An antibody Fv against the sporulation lipoprotein YhcN/YlaJ

The starting design was an antibody Fv set against YhcN/YlaJ from Bacillaceae. Nothing here was measured; every structure and every effect on binding was predicted.

Target: MKGFISGMIVLCLLAGCQNLTGATPDVKPMQLQENAIIIQDQADEAKKIVLSMEEVVEIKGVSDNDDNIYLAPRVKHFDRFRLKEIRKTGFDSVKKRYPDATVFLSTDQKIFMELEKLEKELKNRTISEQRLKKELKKLEDMMKG

Starting design: VH: QVQLQESGPGLVKPSETLSLTCTVSGFSISNSPLHWVRQAPGKGLEWLGVIYSNGSTDYNTPFTSRLTISVDTSKNQFSLKLSSVTAADTAVYYCARLKSSSGGHWGQGTLVTVSS VL: EIVLTQSPDFQSVTPKEKVTITCRASQSIGRLFHWYQQKPDQSPKLLIKHALLLASGIPSRFSGSGSGTDFTLTINSLEAEDAATYYCQQNFDGRRTFGQGTKLEIK

The predicted pose of the binder on its target:
Amino acid sequence: MKGFISGMIVLCLLAGCQNLTGATPDVKPMQLQENAIIIQDQADEAKKIVLSMEEVVEIKGVSDNDDNIYLAPRVKHFDRFRLKEIRKTGFDSVKKRYPDATVFLSTDQKIFMELEKLEKELKNRTISEQRLKKELKKLEDMMKG
Amino acid sequence: QVQLQESGPGLVKPSETLSLTCTVSGFSISNSPLHWVRQAPGKGLEWLGVIYSNGSTDYNTPFTSRLTISVDTSKNQFSLKLSSVTAADTAVYYCARLKSSSGGHWGQGTLVTVSS
Amino acid sequence: EIVLTQSPDFQSVTPKEKVTITCRASQSIGRLFHWYQQKPDQSPKLLIKHALLLASGIPSRFSGSGSGTDFTLTINSLEAEDAATYYCQQNFDGRRTFGQGTKLEIK
């Protein structure tokens, strides 16, 4: 009895069973509000709003200290023919919540990947506000072009 | 470099319409929401309303029937009209860009007196 | 309607003392909350943004704290130039409601 229980515990810990068996597909957005020098409260809520859309399976996003919100949803494969409508619905939902904010929302995969990188840097506290502003300006330019 | 400046009459008769213009330089008025705020002599700040880049507005509840905020993008200006004024509308009127970048930007304020 | 209530309305303070001003929101507003300073015959000046962050050029003796409904402005070691009226402001709903103000005078 005791040896069996110990063997189960060790196997689960060694194999990382909780990571393999408890993982749901990548739906929950990364929450960033604990990064005190760059406030993420608006992006954290905006990601929840956009992820509530049935078409959206994953979301990346950041905000800055100047009420700019940058979002990149990933859309279900079968809904990609409706991307303009999905972007508009997501944008309008966030603007309704934060009418004073400037909202940048893109379904471009490259924008998604750049925002994911920024989320990790914000969580790890490896990015300054000045560098974040520079990177976000680059993303704005990519969204226009 | 960003500047806002109020202009308009300093004296308005009761029952008439108070009309002010804010001239903006250093940014396009299509880039952020723009606000009107007033302050009666010896009193606190009172938010009047906002105009957004798409032309939509939101007004403080007591002013919804009397207040109009509008924009002229070709002149980089936005305006306030407050109808049916009384002595209670005597105040310093400010236009402002209240988005939190760079400490916010306020005009210098203009006193409007409502008197016969 | 989001209402901000400041305390106190007025305070007379000796230089070098610590000053605390509070503001309570009628509902939770997260950190969409700001402090302004206004000196006589001047436009308001942003002091603290997002409850916590000093605006550009603001001395480090100023600090802000709070989230949700209860917010505090602190001035450590008051200076004569800090004599002013202080206002809290929210932008949780896009309406920029102000508190009633706290006037600080120097003894």
């Amino acid at each position: 009895m005791k040896g069996f229980i110990s063997g189960m515990i060790v196997l689960c810990l060694l194999a990382g069973c909780q990571n393999l068996t408890g993982a749901t597909p990548d739906v929950k957005p990364m929450q960033l509000q604990e990064n005190a020098i760059i406030i993420q409260d608006q992006a954290d809520e905006a990601k929840k709003i956009v992820l509530s859309m049935e078409e959206v399976v994953e979301i990346k996003g950041v905000s800055d200290n100047d009420d700019n919100i940058y979002l990149a949803p990933r859309v279900k494969h079968f809904d990609r023919f409706r991307l303009k409508e999905i972007r508009k619905t997501g944008f309008d939902s966030v603007k309704k919540r934060y009418p004073d904010a400037t909202v940048f929302l893109s379904t471009d995969q490259k924008i998604f990947m750049e925002l994911e990188k920024l989320e990790k840097e914000l969580k790890n506290r490896t990015i300054s506000e000045q560098r974040l502003k520079k990177e976000l300006k680059k993303l704005e330019d990519m969204m226009k072009g | 470099q960003v500047q806002l400046q109020e202009s308009g009459p300093g004296l308005v008769k009761p029952s008439e319409t108070l009309s002010l213009t804010c001239t903006v330089s250093g940014f396009s008025i299509s880039n952020s929401p723009l606000h009107w705020v007033r302050q009666a002599p010896g009193k606190g700040l009172e938010w009047l309303g906002v105009i957004y880049s798409n032309g939509s507005t939101d007004y403080n509840t007591p002013f919804t029937s009397r207040l109009t905020i509008s924009v002229d993008t070709s002149k980089n200006q936005f305006s306030l009209k407050l109808s049916s004024v009384t002595a209670a509308d005597t105040a310093v009127y400010y236009c402002a860009r209240l988005k939190s970048s760079s400490g916010g930007h306020w005009g210098q304020g203009t006193l409007v007196t409502v008197s016969s | 309607e989001i209402v901000l209530t400041q305390s106190p309305d007025f305070q007379s303070v000796t230089p070098k003392e610590k000053v605390t001003i509070t503001c309570r929101a009628s509902q939770s507003i997260g950190r969409l909350f700001h402090w302004y300073q206004q000196k006589p015959d001047q436009s308001p000046k942003l002091l603290i943004k997002h409850a916590l962050l000093l605006a550009s050029g603001i001395p480090s003796r100023f600090s802000g704290s709070g989230s949700g409904t209860d917010f505090t402005l602190t001035i450590n070691s008051l200076e004569a130039e800090d004599a002013a009226t202080y206002y809290c402001q929210q932008n949780f709903d896009g309406r920029r409601t102000f508190g009633q103000g706290t006037k600080l005078e120097i003894k």

Binder residues are marked HC (heavy chain) or LC (light chain), and unmarked residues belong to the target. Numbering runs sequentially along each chain and follows no antibody scheme.

The Fv sat over an acidic surface, with LC R31, LC K49 and LC R96 forming salt bridges to D41, D66 and D100, respectively. HC K99, HC S100 and HC S101 lined the stretch from N65 to N68, while LC H50 and LC L53 covered I39 and N65. LC L32 lay against Q42 and Y98, LC F92 against R97, HC Y52 against P99, and HC P33 against D100.

1. The variant with HC H35Y, LC L53F and LC F92T was predicted to bind far worse and was dropped. Beforehand, HC H35 had grazed D100, LC L53 had covered I39 and N65, and LC F92 had held R97 by packing and a backbone hydrogen bond. The variant could not be placed reliably on the target, so its contacts were unknown and no single edit could be blamed.

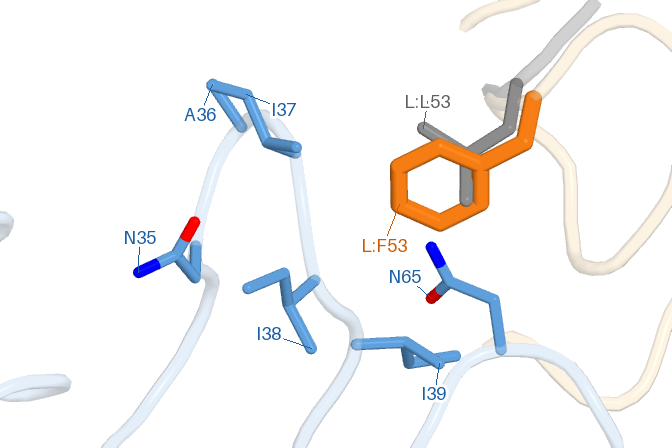
LC L53F near target I37, I39 and N65, with the old side chain gray, the new one orange and target residues blue. Each close-up shows one of several predicted models, with close polar atoms joined by dashes; the text follows the consensus of the predictions, so the two can differ.

2. The edit LC D93E brought a large predicted improvement and became the best design so far. In CDR-L3, the aspartate had only brushed P99, and the longer glutamate only brushed R97 and P99. Elsewhere, HC P33 left D100, HC K99 lost its bond to N68, and LC L32 left Q42. These contacts did not explain the gain.

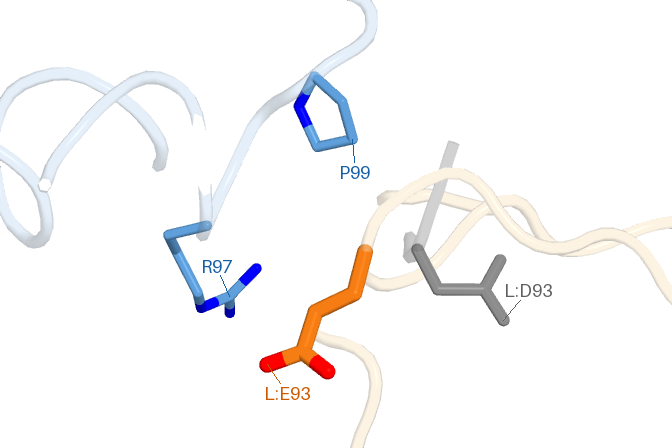
LC D93E beside target R97 and P99.

3. With HC K99R, LC N91K and LC E93W, the modelled complex seemed far more loosely bound, and the edits were discarded. The arginine kept the lysine's bond to T102 and also reached D66, D67 and N68. LC K91 exchanged a hydrogen bond to D100 for a salt bridge to D67, and LC W93 settled against R97. LC H50 lost its bond to D67, perhaps because the new cations crowded that carboxylate. Added contacts were no guarantee of improvement.

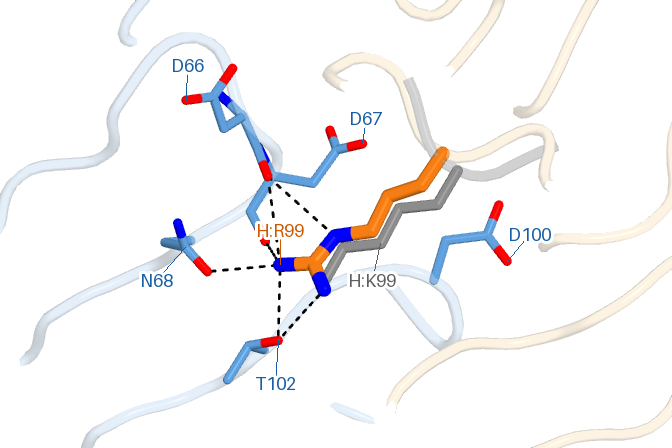
HC K99R among target D66, D67, N68, D100 and T102.

4. Assessed with HC S101N, LC L53Q and LC G94I, the binder was predicted to fall far short of the best design so far. HC N101 stayed on D66, LC Q53 traded hydrophobic packing on I37 and I39 for hydrogen bonds to N65 and the I37 backbone, and LC I94 pressed on P99, which glycine had hardly reached. The pose shifted, and packing on R97 and Y98 was lost. Uncovering the target's isoleucines or stiffening CDR-L3 may have been costly.

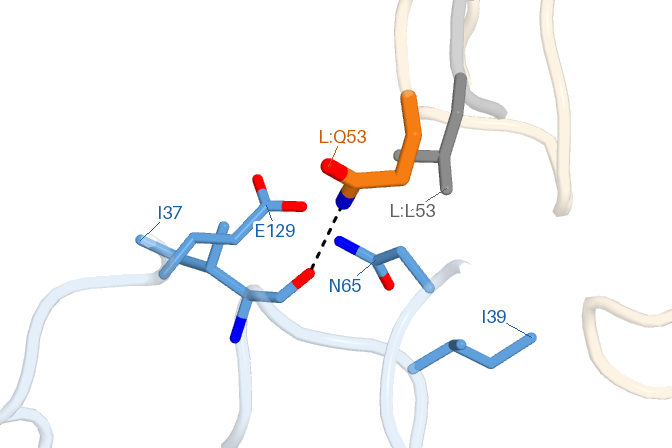
LC L53Q with target I37, I39 and N65.

5. As for HC K99N, predicted binding ended up about as before, and the lysine stayed. The shorter asparagine lost the hydrogen bond to T102 and found no lasting partner, while LC H50 gained packing on I39. Neither that bond nor the positive charge seemed essential here.

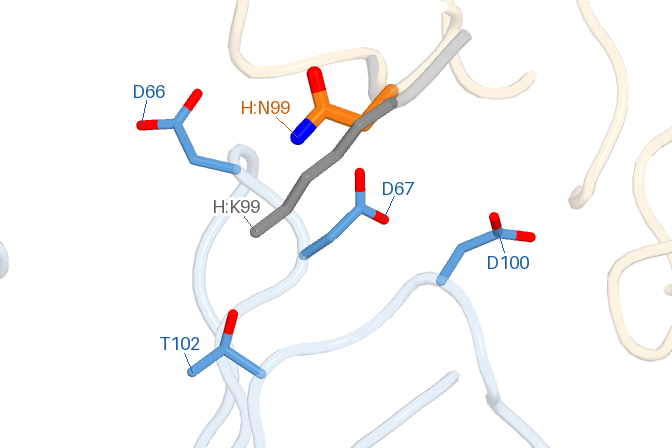
HC K99N near target D66, D67, D100 and T102.

6. The HC P33A variant was computed to bind far worse and was dropped. The proline in CDR-H1 had no stable contact by then, whereas alanine rested on P99. HC H35 gained a hydrogen bond to D100 as LC N91 lost its own, and HC K99 regained D67 and N68. The contacts offered no clear reason for the loss.

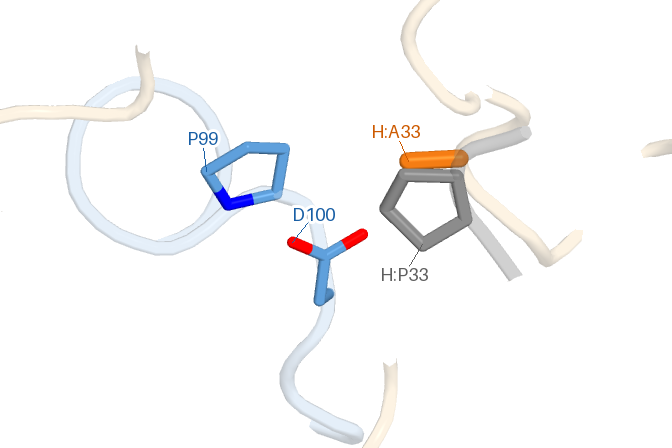
HC P33A by target P99 and D100, with the old binder laid onto the new pose.

7. The combination of HC P33A, HC Y52L and LC G30L was a predicted improvement and, carrying LC D93E, became the best design so far. HC A33 again met P99, and HC L52 reached K95 as well as the tyrosine's partner, P99. LC L30 lay against D41 and E45, where glycine had offered nothing steady. In the shifted pose, HC V50 also met P99, and HC H35 replaced LC N91 in bonding to D100. The alanine that had hurt alone thus belonged to a better design, perhaps because the leucines supported a different seating, although their separate contributions were unknown.

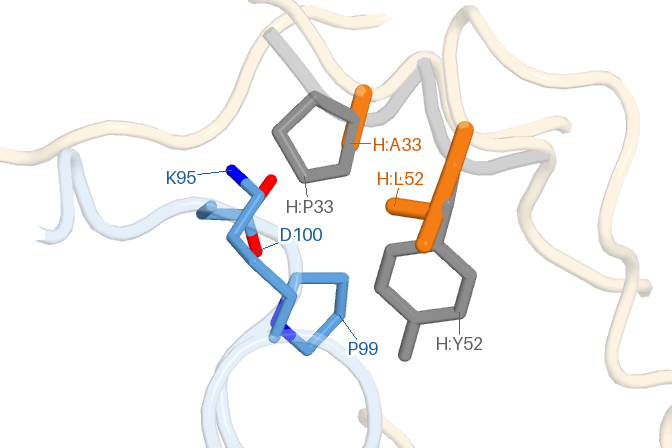
HC Y52L and HC P33A near target K95, P99 and D100, with the old binder laid onto the new pose.

8. With HC L52Y, LC L30G and LC R96Y, the modelled complex seemed much more loosely bound, and none was kept. The two reversions gave up packing on K95, D41 and E45. LC Y96 touched P99 but offered D100 only a neutral hydrogen bond in place of arginine's salt bridge. Lost packing and lost charge pairing were both plausible causes.

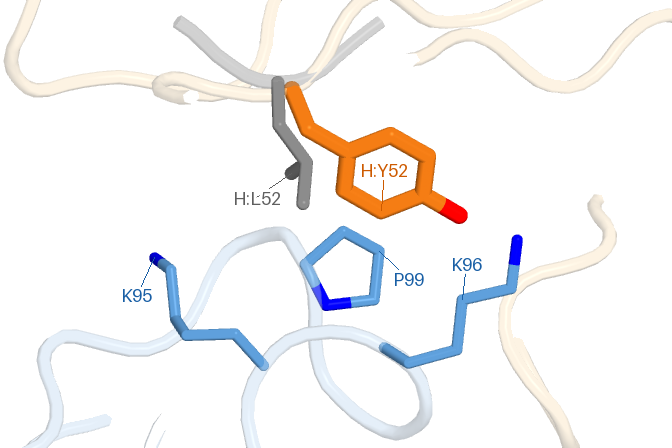
HC L52Y beside target K95, K96 and P99.

9. Assessed with HC L98F, the binder was predicted to perform like the best design so far, which stood. Both side chains only skimmed D67 and D100, so the ring probably had little to engage. HC V50 came off P99 and LC L32 off D41 without evident cost.

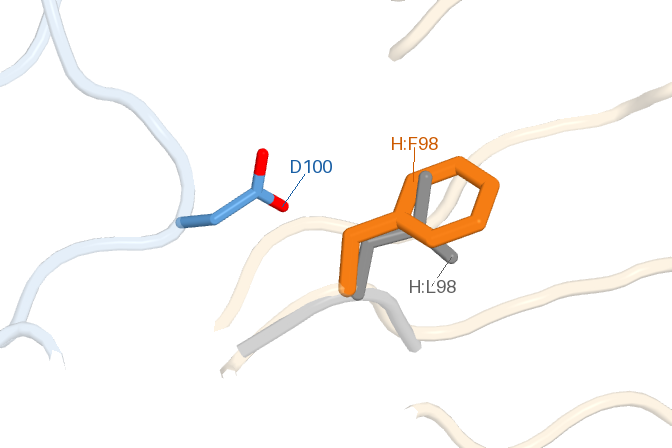
HC L98F near target D100.

10. As for HC L52K, HC S100T and LC L30G, the binder ended up with weaker predicted binding, and the edits were set aside. HC K52 kept P99 but lost K95, possibly through repulsion between lysines. HC T100 retained the bonds to D67 but not serine's bond to the N65 backbone. Removing the LC leucine again surrendered packing on D41 and E45.

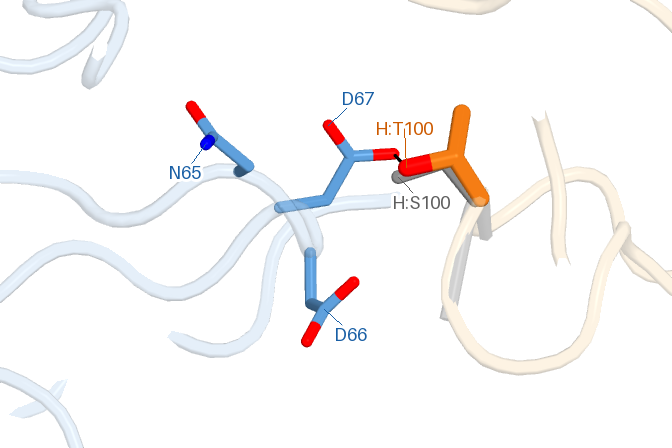
HC S100T against target N65, D66 and D67.

11. The variant with HC K99Y, HC S101N and LC F92Q was predicted to bind far worse and was dropped. The tyrosine bonded to Q42 instead of N68 and T102, HC N101 remained on D66, and LC Q92 lost the backbone hydrogen bond to R97. HC S100, though unedited, lost its bonds to N65 and D67, suggesting that bulkier neighbours had unseated CDR-H3.

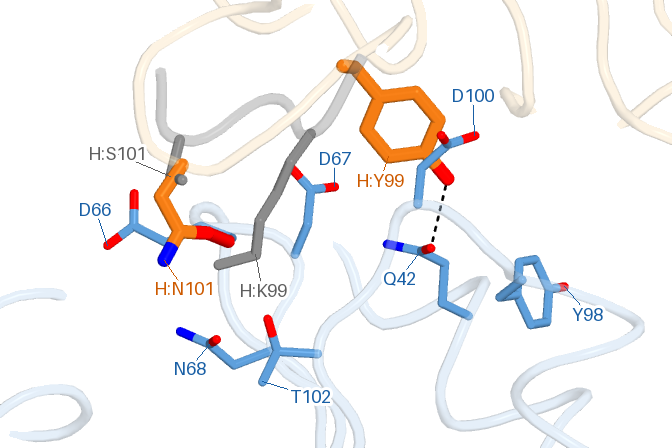
HC K99Y and HC S101N among target Q42, D66, D67, N68, D100 and T102.

12. The edit HC S53P made no appreciable predicted difference and was not carried forward. Proline reached K95, where serine had made no lasting contact. However, HC V50 left P99, HC S100 lost its bond to N65, and LC L52 left A36, so gains and losses may have cancelled.

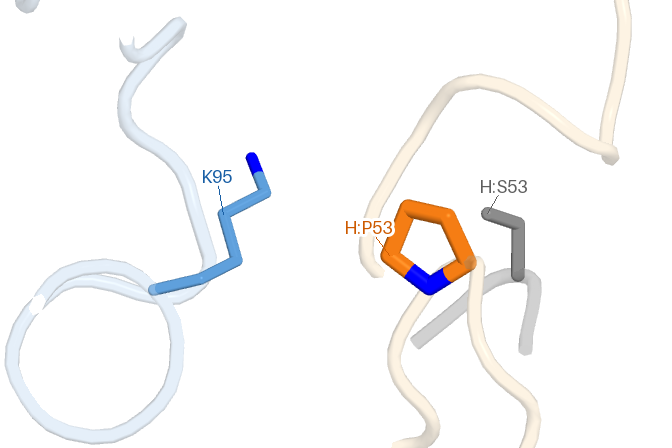
HC S53P beside target K95.

13. With HC H35N, HC S100H and LC L30H, the computed complex seemed more loosely bound, and the best design so far stood. HC N35 kept the hydrogen bond to D100 without the ring's packing. HC H100 held D67 but lost the N65 backbone, and LC H30 merely grazed D41 where leucine had covered D41 and E45. Any of these losses could have contributed.

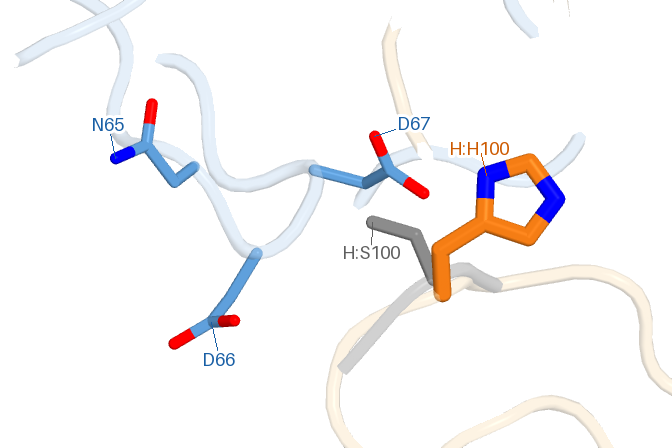
HC S100H against target N65, D66 and D67.

14. As for LC F92V, predicted binding ended up worse, and phenylalanine stayed. The backbone hydrogen bond to R97 disappeared, and although LC E93 now leaned on R97, LC L30 came off D41 and E45 and HC V50 off P99. Valine has the same backbone groups, so the aromatic side chain had probably helped to position the loop.

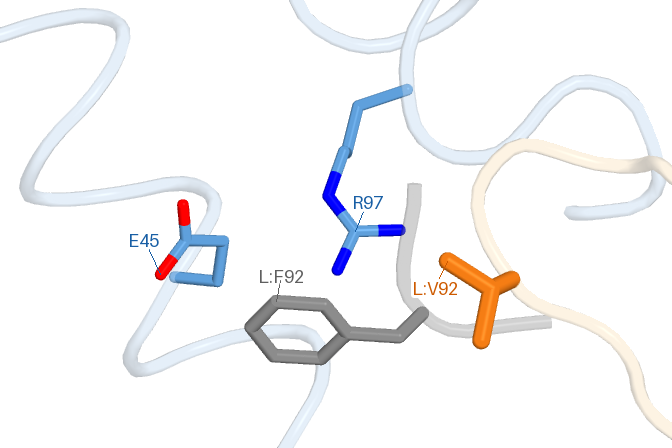
LC F92V with target E45 and R97.

The best design overall came from step 7. It carried HC P33A, HC Y52L, LC G30L and LC D93E, had a confidently modelled interface, and was predicted to bind far better than the start.

Final design: VH: QVQLQESGPGLVKPSETLSLTCTVSGFSISNSALHWVRQAPGKGLEWLGVILSNGSTDYNTPFTSRLTISVDTSKNQFSLKLSSVTAADTAVYYCARLKSSSGGHWGQGTLVTVSS VL: EIVLTQSPDFQSVTPKEKVTITCRASQSILRLFHWYQQKPDQSPKLLIKHALLLASGIPSRFSGSGSGTDFTLTINSLEAEDAATYYCQQNFEGRRTFGQGTKLEIK

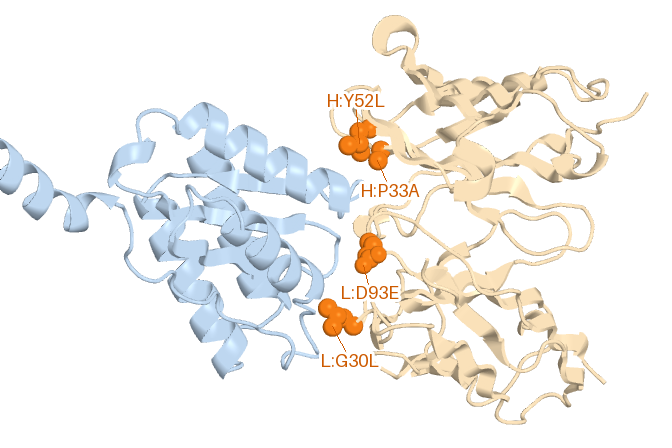
The whole final complex, target pale blue and binder pale orange, with side chains that differ from the start as orange spheres.

For this target, the predictions favored cations at LC 31, LC 49 and LC 96, facing D41, D66 and D100. Hydrogen bonds supported them, from histidine at HC 35 to D100, histidine at LC 50 to D67, and a small serine at HC 100 to N65 and D67. Leucines supplied packing: HC 52 on K95 and P99, LC 30 on D41 and E45, LC 32 on Q42 and Y98, and LC 53 on I39 and N65. These preferences rested on modelled contacts and grouped edits. Single edits more directly favored glutamate over aspartate at LC 93 and phenylalanine over valine at LC 92, and showed some tolerance at HC 53, HC 98 and HC 99. The predictions disfavored alanine at HC 33 on its own, along with combinations that enlarged HC 99 to HC 101, removed the charge at LC 96, or replaced the leucines at HC 52, LC 30 or LC 53.